The target is a winged helix-turn-helix domain-containing protein from Halobacteria, and its partner here is a 94-residue minibinder.

Target sequence: MASKQENEAGTNEEINWNVISYVISSHYRLAVLERLSEGPATPTRIASDTEQHVAHISRALQRLRERDQVDLLVPEDRTKGRVYGLTDEGERSWKIIDEEELL

Starting binder sequence: SPAEEFEKVKEKYEKELEEYGFSPVFDKIYKAYKELFEEYPSPEAQELTAELFEDTLGDVIDSIELGDVGGIDEFIESAIEEDRKELRDLARRN

Predicted complex (target, then binder):
Amino acid sequence: MASKQENEAGTNEEINWNVISYVISSHYRLAVLERLSEGPATPTRIASDTEQHVAHISRALQRLRERDQVDLLVPEDRTKGRVYGLTDEGERSWKIIDEEELL
Amino acid sequence: SPAEEFEKVKEKYEKELEEYGFSPVFDKIYKAYKELFEEYPSPEAQELTAELFEDTLGDVIDSIELGDVGGIDEFIESAIEEDRKELRDLARRN
């Protein structure tokens, strides 16, 4: 009932349901958000931890980054050790998704 | 320009995939994105198509370099289908 309003005081009307719908429509995007909720990781570490092919993880990371759900935590020109983490918006999205899953 | 960007991506990645022995994979990706580039000719759509083309190629190359090759065909089909939908949606919004 008020699950999407339990997170914090403040403006729950700022929830971007288009992004939530976009995330939950892909097992890969869900897997990325869930794994990064546990801490930053590289694409290969996410792929290993989620047992998914790295191409799907890399694509999911890029699409989530375009939607401000994740961010690259190292300089853009780095070719190895590209560590990603959830943004504040990504944390909010994951908390909503996680709560809906429990209900 | 979008056409110059698309051609730069083609030239770079055709060579890289040939060096890995994956020219048929490059040809499959190129054919699909060239068709999308022509089907959605607005500058905005062509810029997006060139970006999507490079993204798919980059993901495939990264997977090959890591030795993760067993899912490449399925990945390519999935990526192209999702990208086709995105370009169709963009065209409908004008």

The site is mostly helical. It includes the target's arginines R29, R59 and R63, the small nonpolar V54 and A55, the polar T44, H56, S58 and Q62, the acidic E66, and H53 in a loop. The binder faces it with helices 3 and 4 and the loop between them. All structures and effects on binding described here are computed, not measured. Each round makes one or more swaps in the running best, initially the starting design.

## Round 1: D68T

With D68T, computed binding goes down sharply. The binder's loop residue D68 hydrogen-bonds to the target's H53 and the backbone of V54, and rests against both residues. The variant cannot be placed reliably on the target, but threonine's branched, uncharged side chain probably fails to reproduce aspartate's hydrogen-bond geometry.

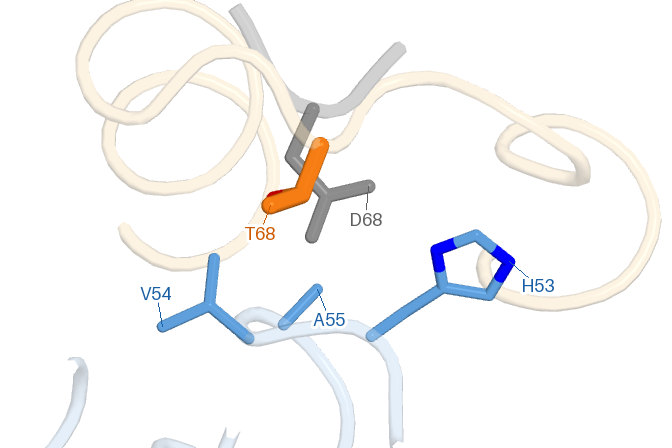
D68T, laid onto the earlier design's pose, is shown with the old side chain in gray, the new in orange and the target's H53, V54 and A55 in blue. In every panel, a dashed line is a polar contact in that particular model; only those that persist from model to model count as bonds in the text.

## Round 2: E38K, D55L, S63M and F75Y

Together, E38K, D55L, S63M and F75Y send computed binding far down. In helix 3, leucine cannot keep D55's hydrogen bond to the target's Q62 or its salt bridge with R63. Binder F75 lies against the target's A55, H56 and R59, while S63 grazes the target and E38 has no lasting contact. The variant's placement is uncertain, and no single swap can be blamed.

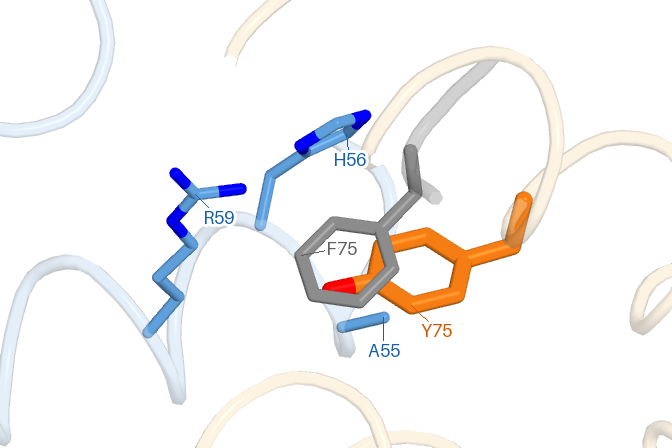
F75Y is shown with the target's A55, H56 and R59.

## Round 3: L52M, D68I, G70L and G71S

Computed binding goes down steeply with L52M, D68I, G70L and G71S. Isoleucine removes the hydrogen-bonding side chain at binder position 68, and the loop also gives up flexible glycines at the edge of the target's H53. Binder L52 only brushes the target's R63. Either kind of loop change could matter, but no dependable complex emerges to separate them.

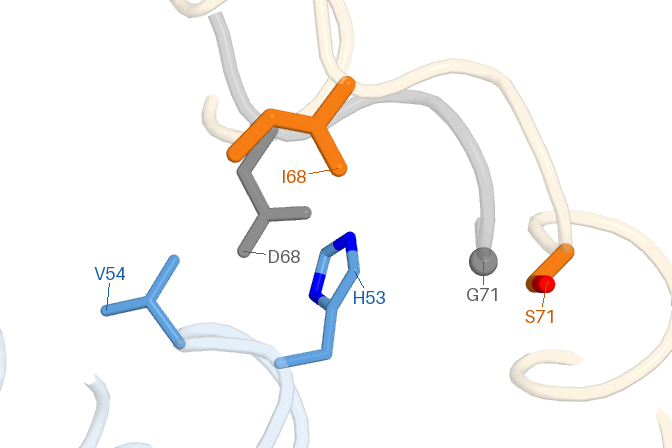
D68I and G71S appear beside the target's H53 and V54.

## Round 4: K28I

K28I alone makes computed binding go down a long way. Binder K28 sits in helix 2 without any persistent target contact, so the contacts do not explain why the variant's position on the target becomes uncertain.

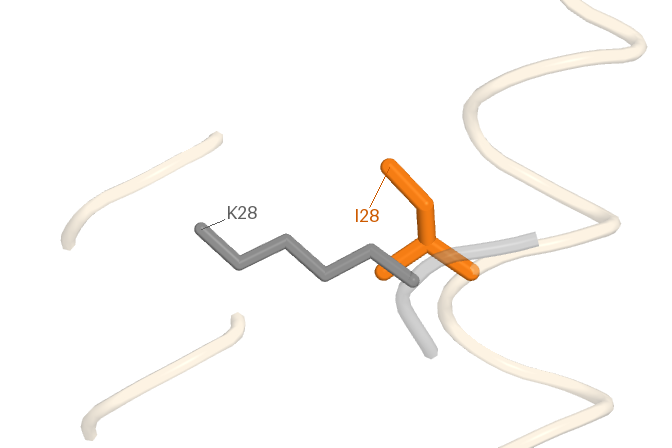
K28I is shown with no target residue near enough to draw.

## Round 5: F75V

Under F75V, computed binding goes down heavily, and no trustworthy pose remains. From helix 4, the binder's phenylalanine ring covers the target's A55, H56 and R59. Valine is also hydrophobic, but is probably too small to span that surface.

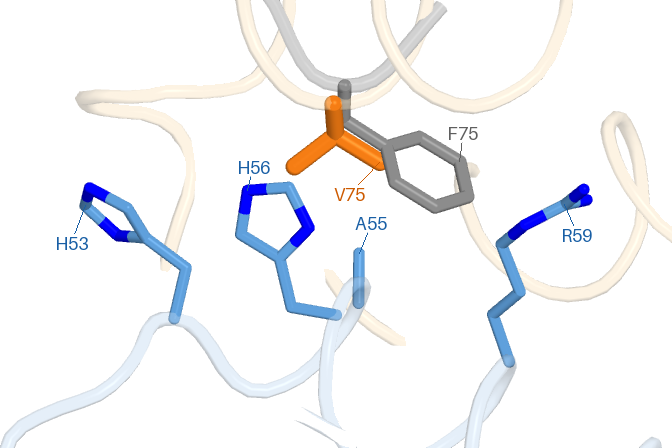
F75V is drawn with the target's H53, A55, H56 and R59.

## Round 6: D55E

The swap D55E takes computed binding far down. Binder D55 bonds with the target's Q62 and R63 but also lies near the like charge of the target's E66. A longer acid might worsen that repulsion or misalign the bonds, though the variant is too poorly placed to tell.

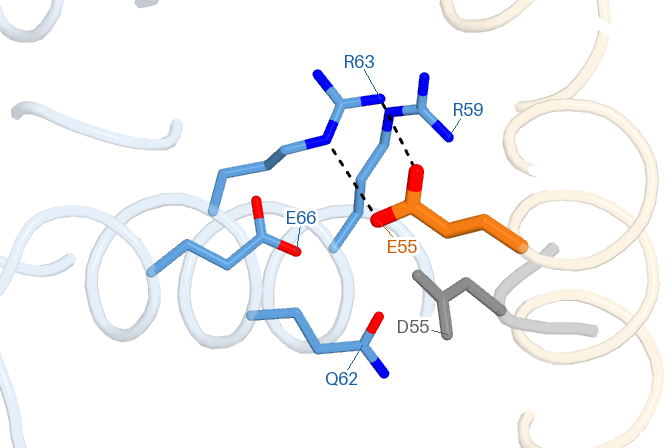
D55E is shown among the target's R59, Q62, R63 and E66.

## Round 7: F75Y

With F75Y on its own, computed binding goes down sharply. Tyrosine keeps the ring that lies on the target's A55, H56 and R59, adding only a hydroxyl, yet the complex is no longer predicted with confidence. The patch may lack room or a partner for that polar group. This swap could have been enough to cause the drop in round 2.

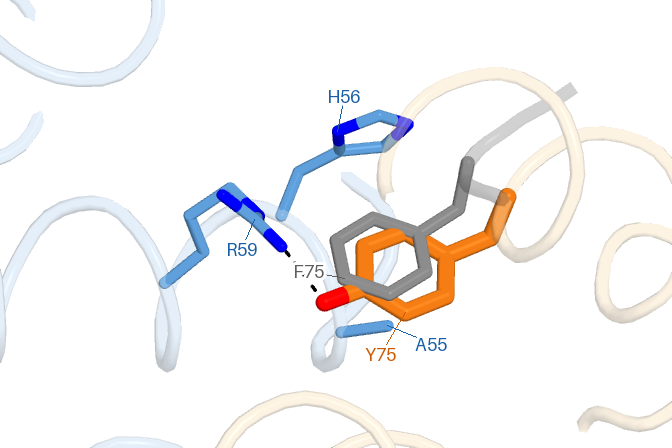
F75Y appears against the target's A55, H56 and R59.

## Round 8: D68E

Computed binding goes down by a wide margin with D68E, and the binding mode is unresolved. Glutamate preserves the charge but carries it one carbon farther out. Taken with threonine, this suggests that bonding to the target's H53 and V54 backbone needs both the carboxylate and the short reach of aspartate.

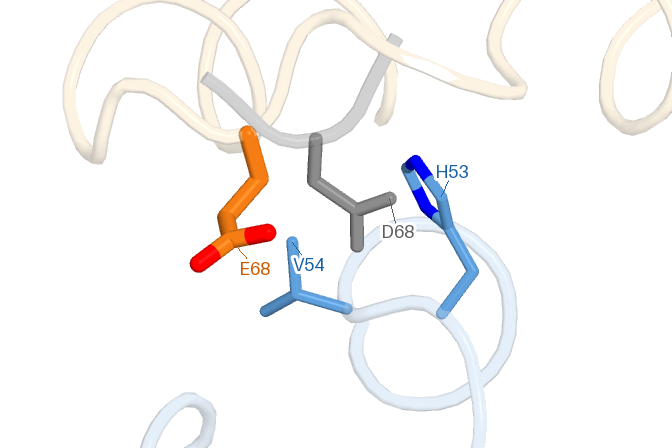
D68E is drawn next to the target's H53 and V54.

## Round 9: L52I, F75L, S78L and A79L

When L52I, F75L, S78L and A79L are combined, computed binding goes down steeply. Helix 4 loses the F75 ring and gains bulk where A79 meets the target's R59 and S78 skims its H56. The helix 3 swap affects only a marginal contact. Crowding and loss of the ring are both plausible causes, but the swaps are confounded and the pose is unreliable.

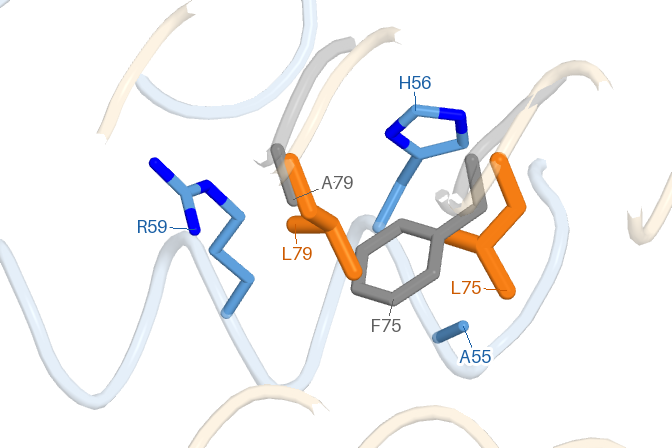
F75L and A79L, laid onto the earlier design's pose, are shown with the target's A55, H56 and R59.

## Round 10: F75I

F75I brings computed binding far down, with no credible placement of the binder. Isoleucine is larger than valine but still lacks a flat face to set against the target's A55, H56 and R59. Alongside valine and tyrosine, it suggests that this position depends on the particular shape of phenylalanine.

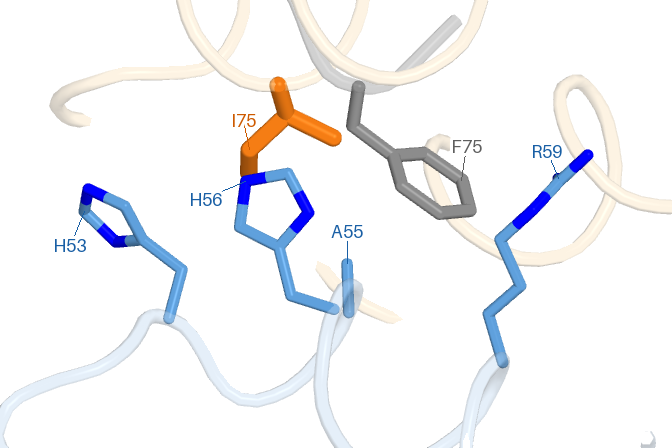
F75I is shown near the target's H53, A55, H56 and R59.

## Round 11: D59R, S63L, A79T and D83E

For D59R, S63L, A79T and D83E together, computed binding goes down heavily. Binder D59 and A79 both touch the target's R59, and binder D83 forms salt bridges with its R59 and R63. The swaps put a positive charge beside these arginines, lengthen a paired acid and enlarge small side chains. Any of these could interfere, and the uncertain pose does not say which.

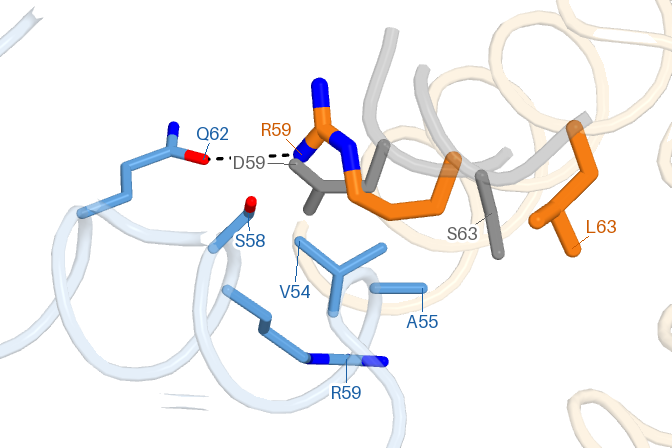
D59R and S63L are drawn with the target's V54, A55, S58, R59 and Q62.

## Round 12: D55G, D59E, D68N and E74D

Computed binding goes down sharply with D55G, D59E, D68N and E74D. Glycine removes the binder's side-chain bonds to the target's Q62 and R63, and asparagine neutralizes the loop aspartate. Binder D59 grows beside the target's A55 and R59, while E74, which hydrogen-bonds to the target's H56, shortens. No settled pose results, and the effects cannot be apportioned. The starting design is still the running best.

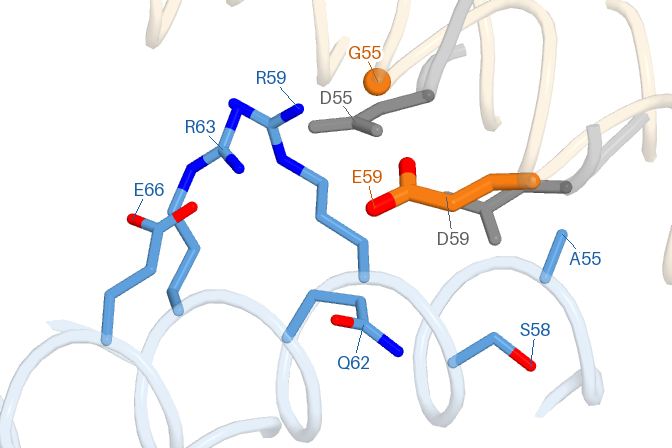
D59E and D55G appear with the target's A55, S58, R59, Q62, R63 and E66.

## Round 13: E7K, D55Q, S63A and L66E

With E7K, D55Q, S63A and L66E, computed binding goes up. Binder Q55 hydrogen-bonds to the target's R63 and E66, replacing aspartate's bonds to Q62 and R63. Glutamine has glutamate's length but is neutral and can donate as well as accept hydrogen bonds, which may suit a spot between opposite charges.

Binder A63 now sits against the target's A55, which serine only grazed. Binder E66 keeps leucine's contact with the target's V54 and hydrogen-bonds to T44 where leucine simply packed. K7, in helix 1, makes no lasting contact, like the glutamate before it. The binder's unchanged D59 and D62 gain hydrogen bonds to the target's S58, and D59 also to the backbone of the target's R59. The gain cannot be assigned to one swap, and all four pass into the running best.

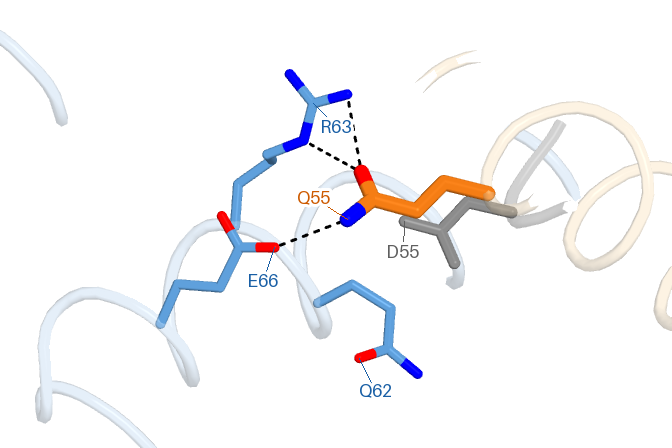
D55Q is shown with the target's Q62, R63 and E66.

## Round 14: E82D

E82D makes computed binding go down a long way. In helix 4, binder E82 forms salt bridges with the target's R29 and R59, whereas aspartate keeps only the one with R59. The shorter side chain apparently cannot reach R29, so glutamate stays.

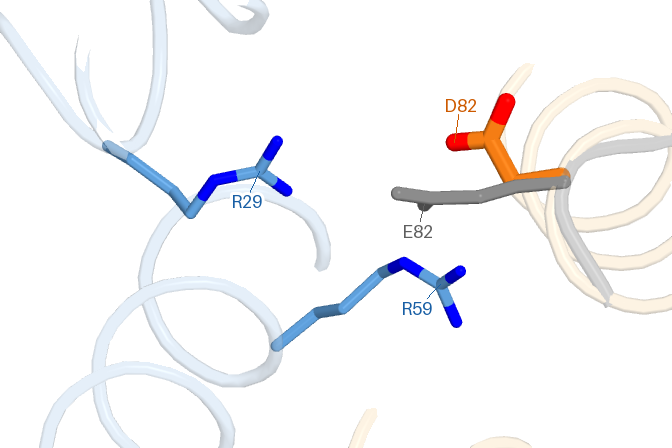
E82D is drawn with the target's R29 and R59.

## Round 15: D62L

Computed binding goes up with D62L. This helix 3 position trades a hydrogen bond to the target's S58 for packing against its V54. Binder E66 also settles against the target's T44, while binder D59 loses its bond to the target's R59 backbone and binder A63 loses its packing on the target's A55. Covering valine with a nonpolar side chain seems to outweigh these losses, and L62 joins the running best.

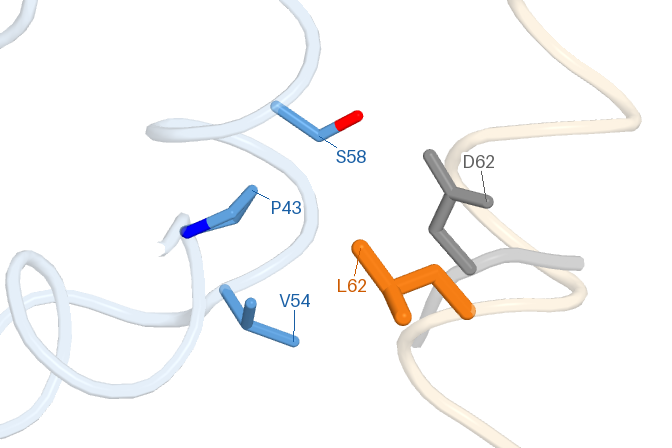
D62L appears beside the target's P43, V54 and S58.

## Round 16: L52Y

After L52Y, computed binding is essentially unchanged. Tyrosine lies against the target's R63, which the binder's leucine scarcely reached. An aromatic ring can stack on arginine, but the added contact brings no evident benefit here, and the running best keeps leucine.

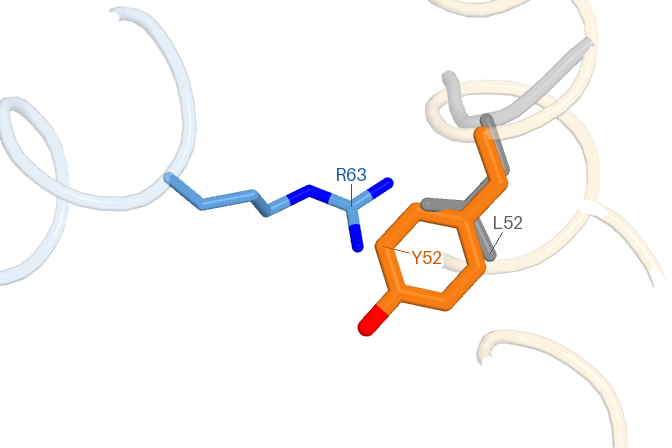
L52Y is shown with the target's R63.

## The resulting design

The best design overall comes from round 15 and carries E7K, D55Q, D62L, S63A and L66E. Its computed binding is far above that of the start, and its interface is predicted with confidence.

Final binder sequence: SPAEEFKKVKEKYEKELEEYGFSPVFDKIYKAYKELFEEYPSPEAQELTAELFEQTLGDVILAIEEGDVGGIDEFIESAIEEDRKELRDLARRN

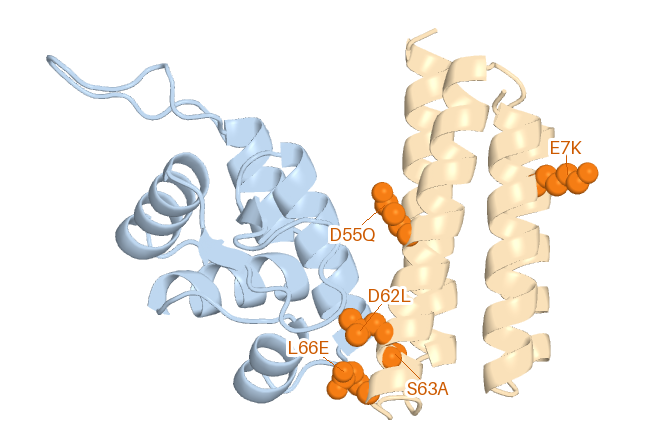
The whole final complex has the target in pale blue, the binder in pale orange and side chains that differ from the start as orange spheres.

Against this target, the predictions favor a binder with aspartate at 68 for the target's H53 and V54 backbone, phenylalanine at 75 over its A55, H56 and R59, and glutamate at 82 to reach both R29 and R59. Binder D59, E74, A79 and D83 also carry the interface, meeting the target's S58, H56, R59 and R63, though none is varied alone.

On helix 3, the predictions favor leucine at 62 against the target's V54. They also support, as a group, neutral glutamine at 55 between the target's R63 and E66, alanine at 63, and glutamate at 66 beside the target's T44 and V54. The swaps to avoid often look conservative: lengthening the acids at binder positions 55 or 68, shortening the one at 82, or exchanging F75 for tyrosine or a branched aliphatic residue.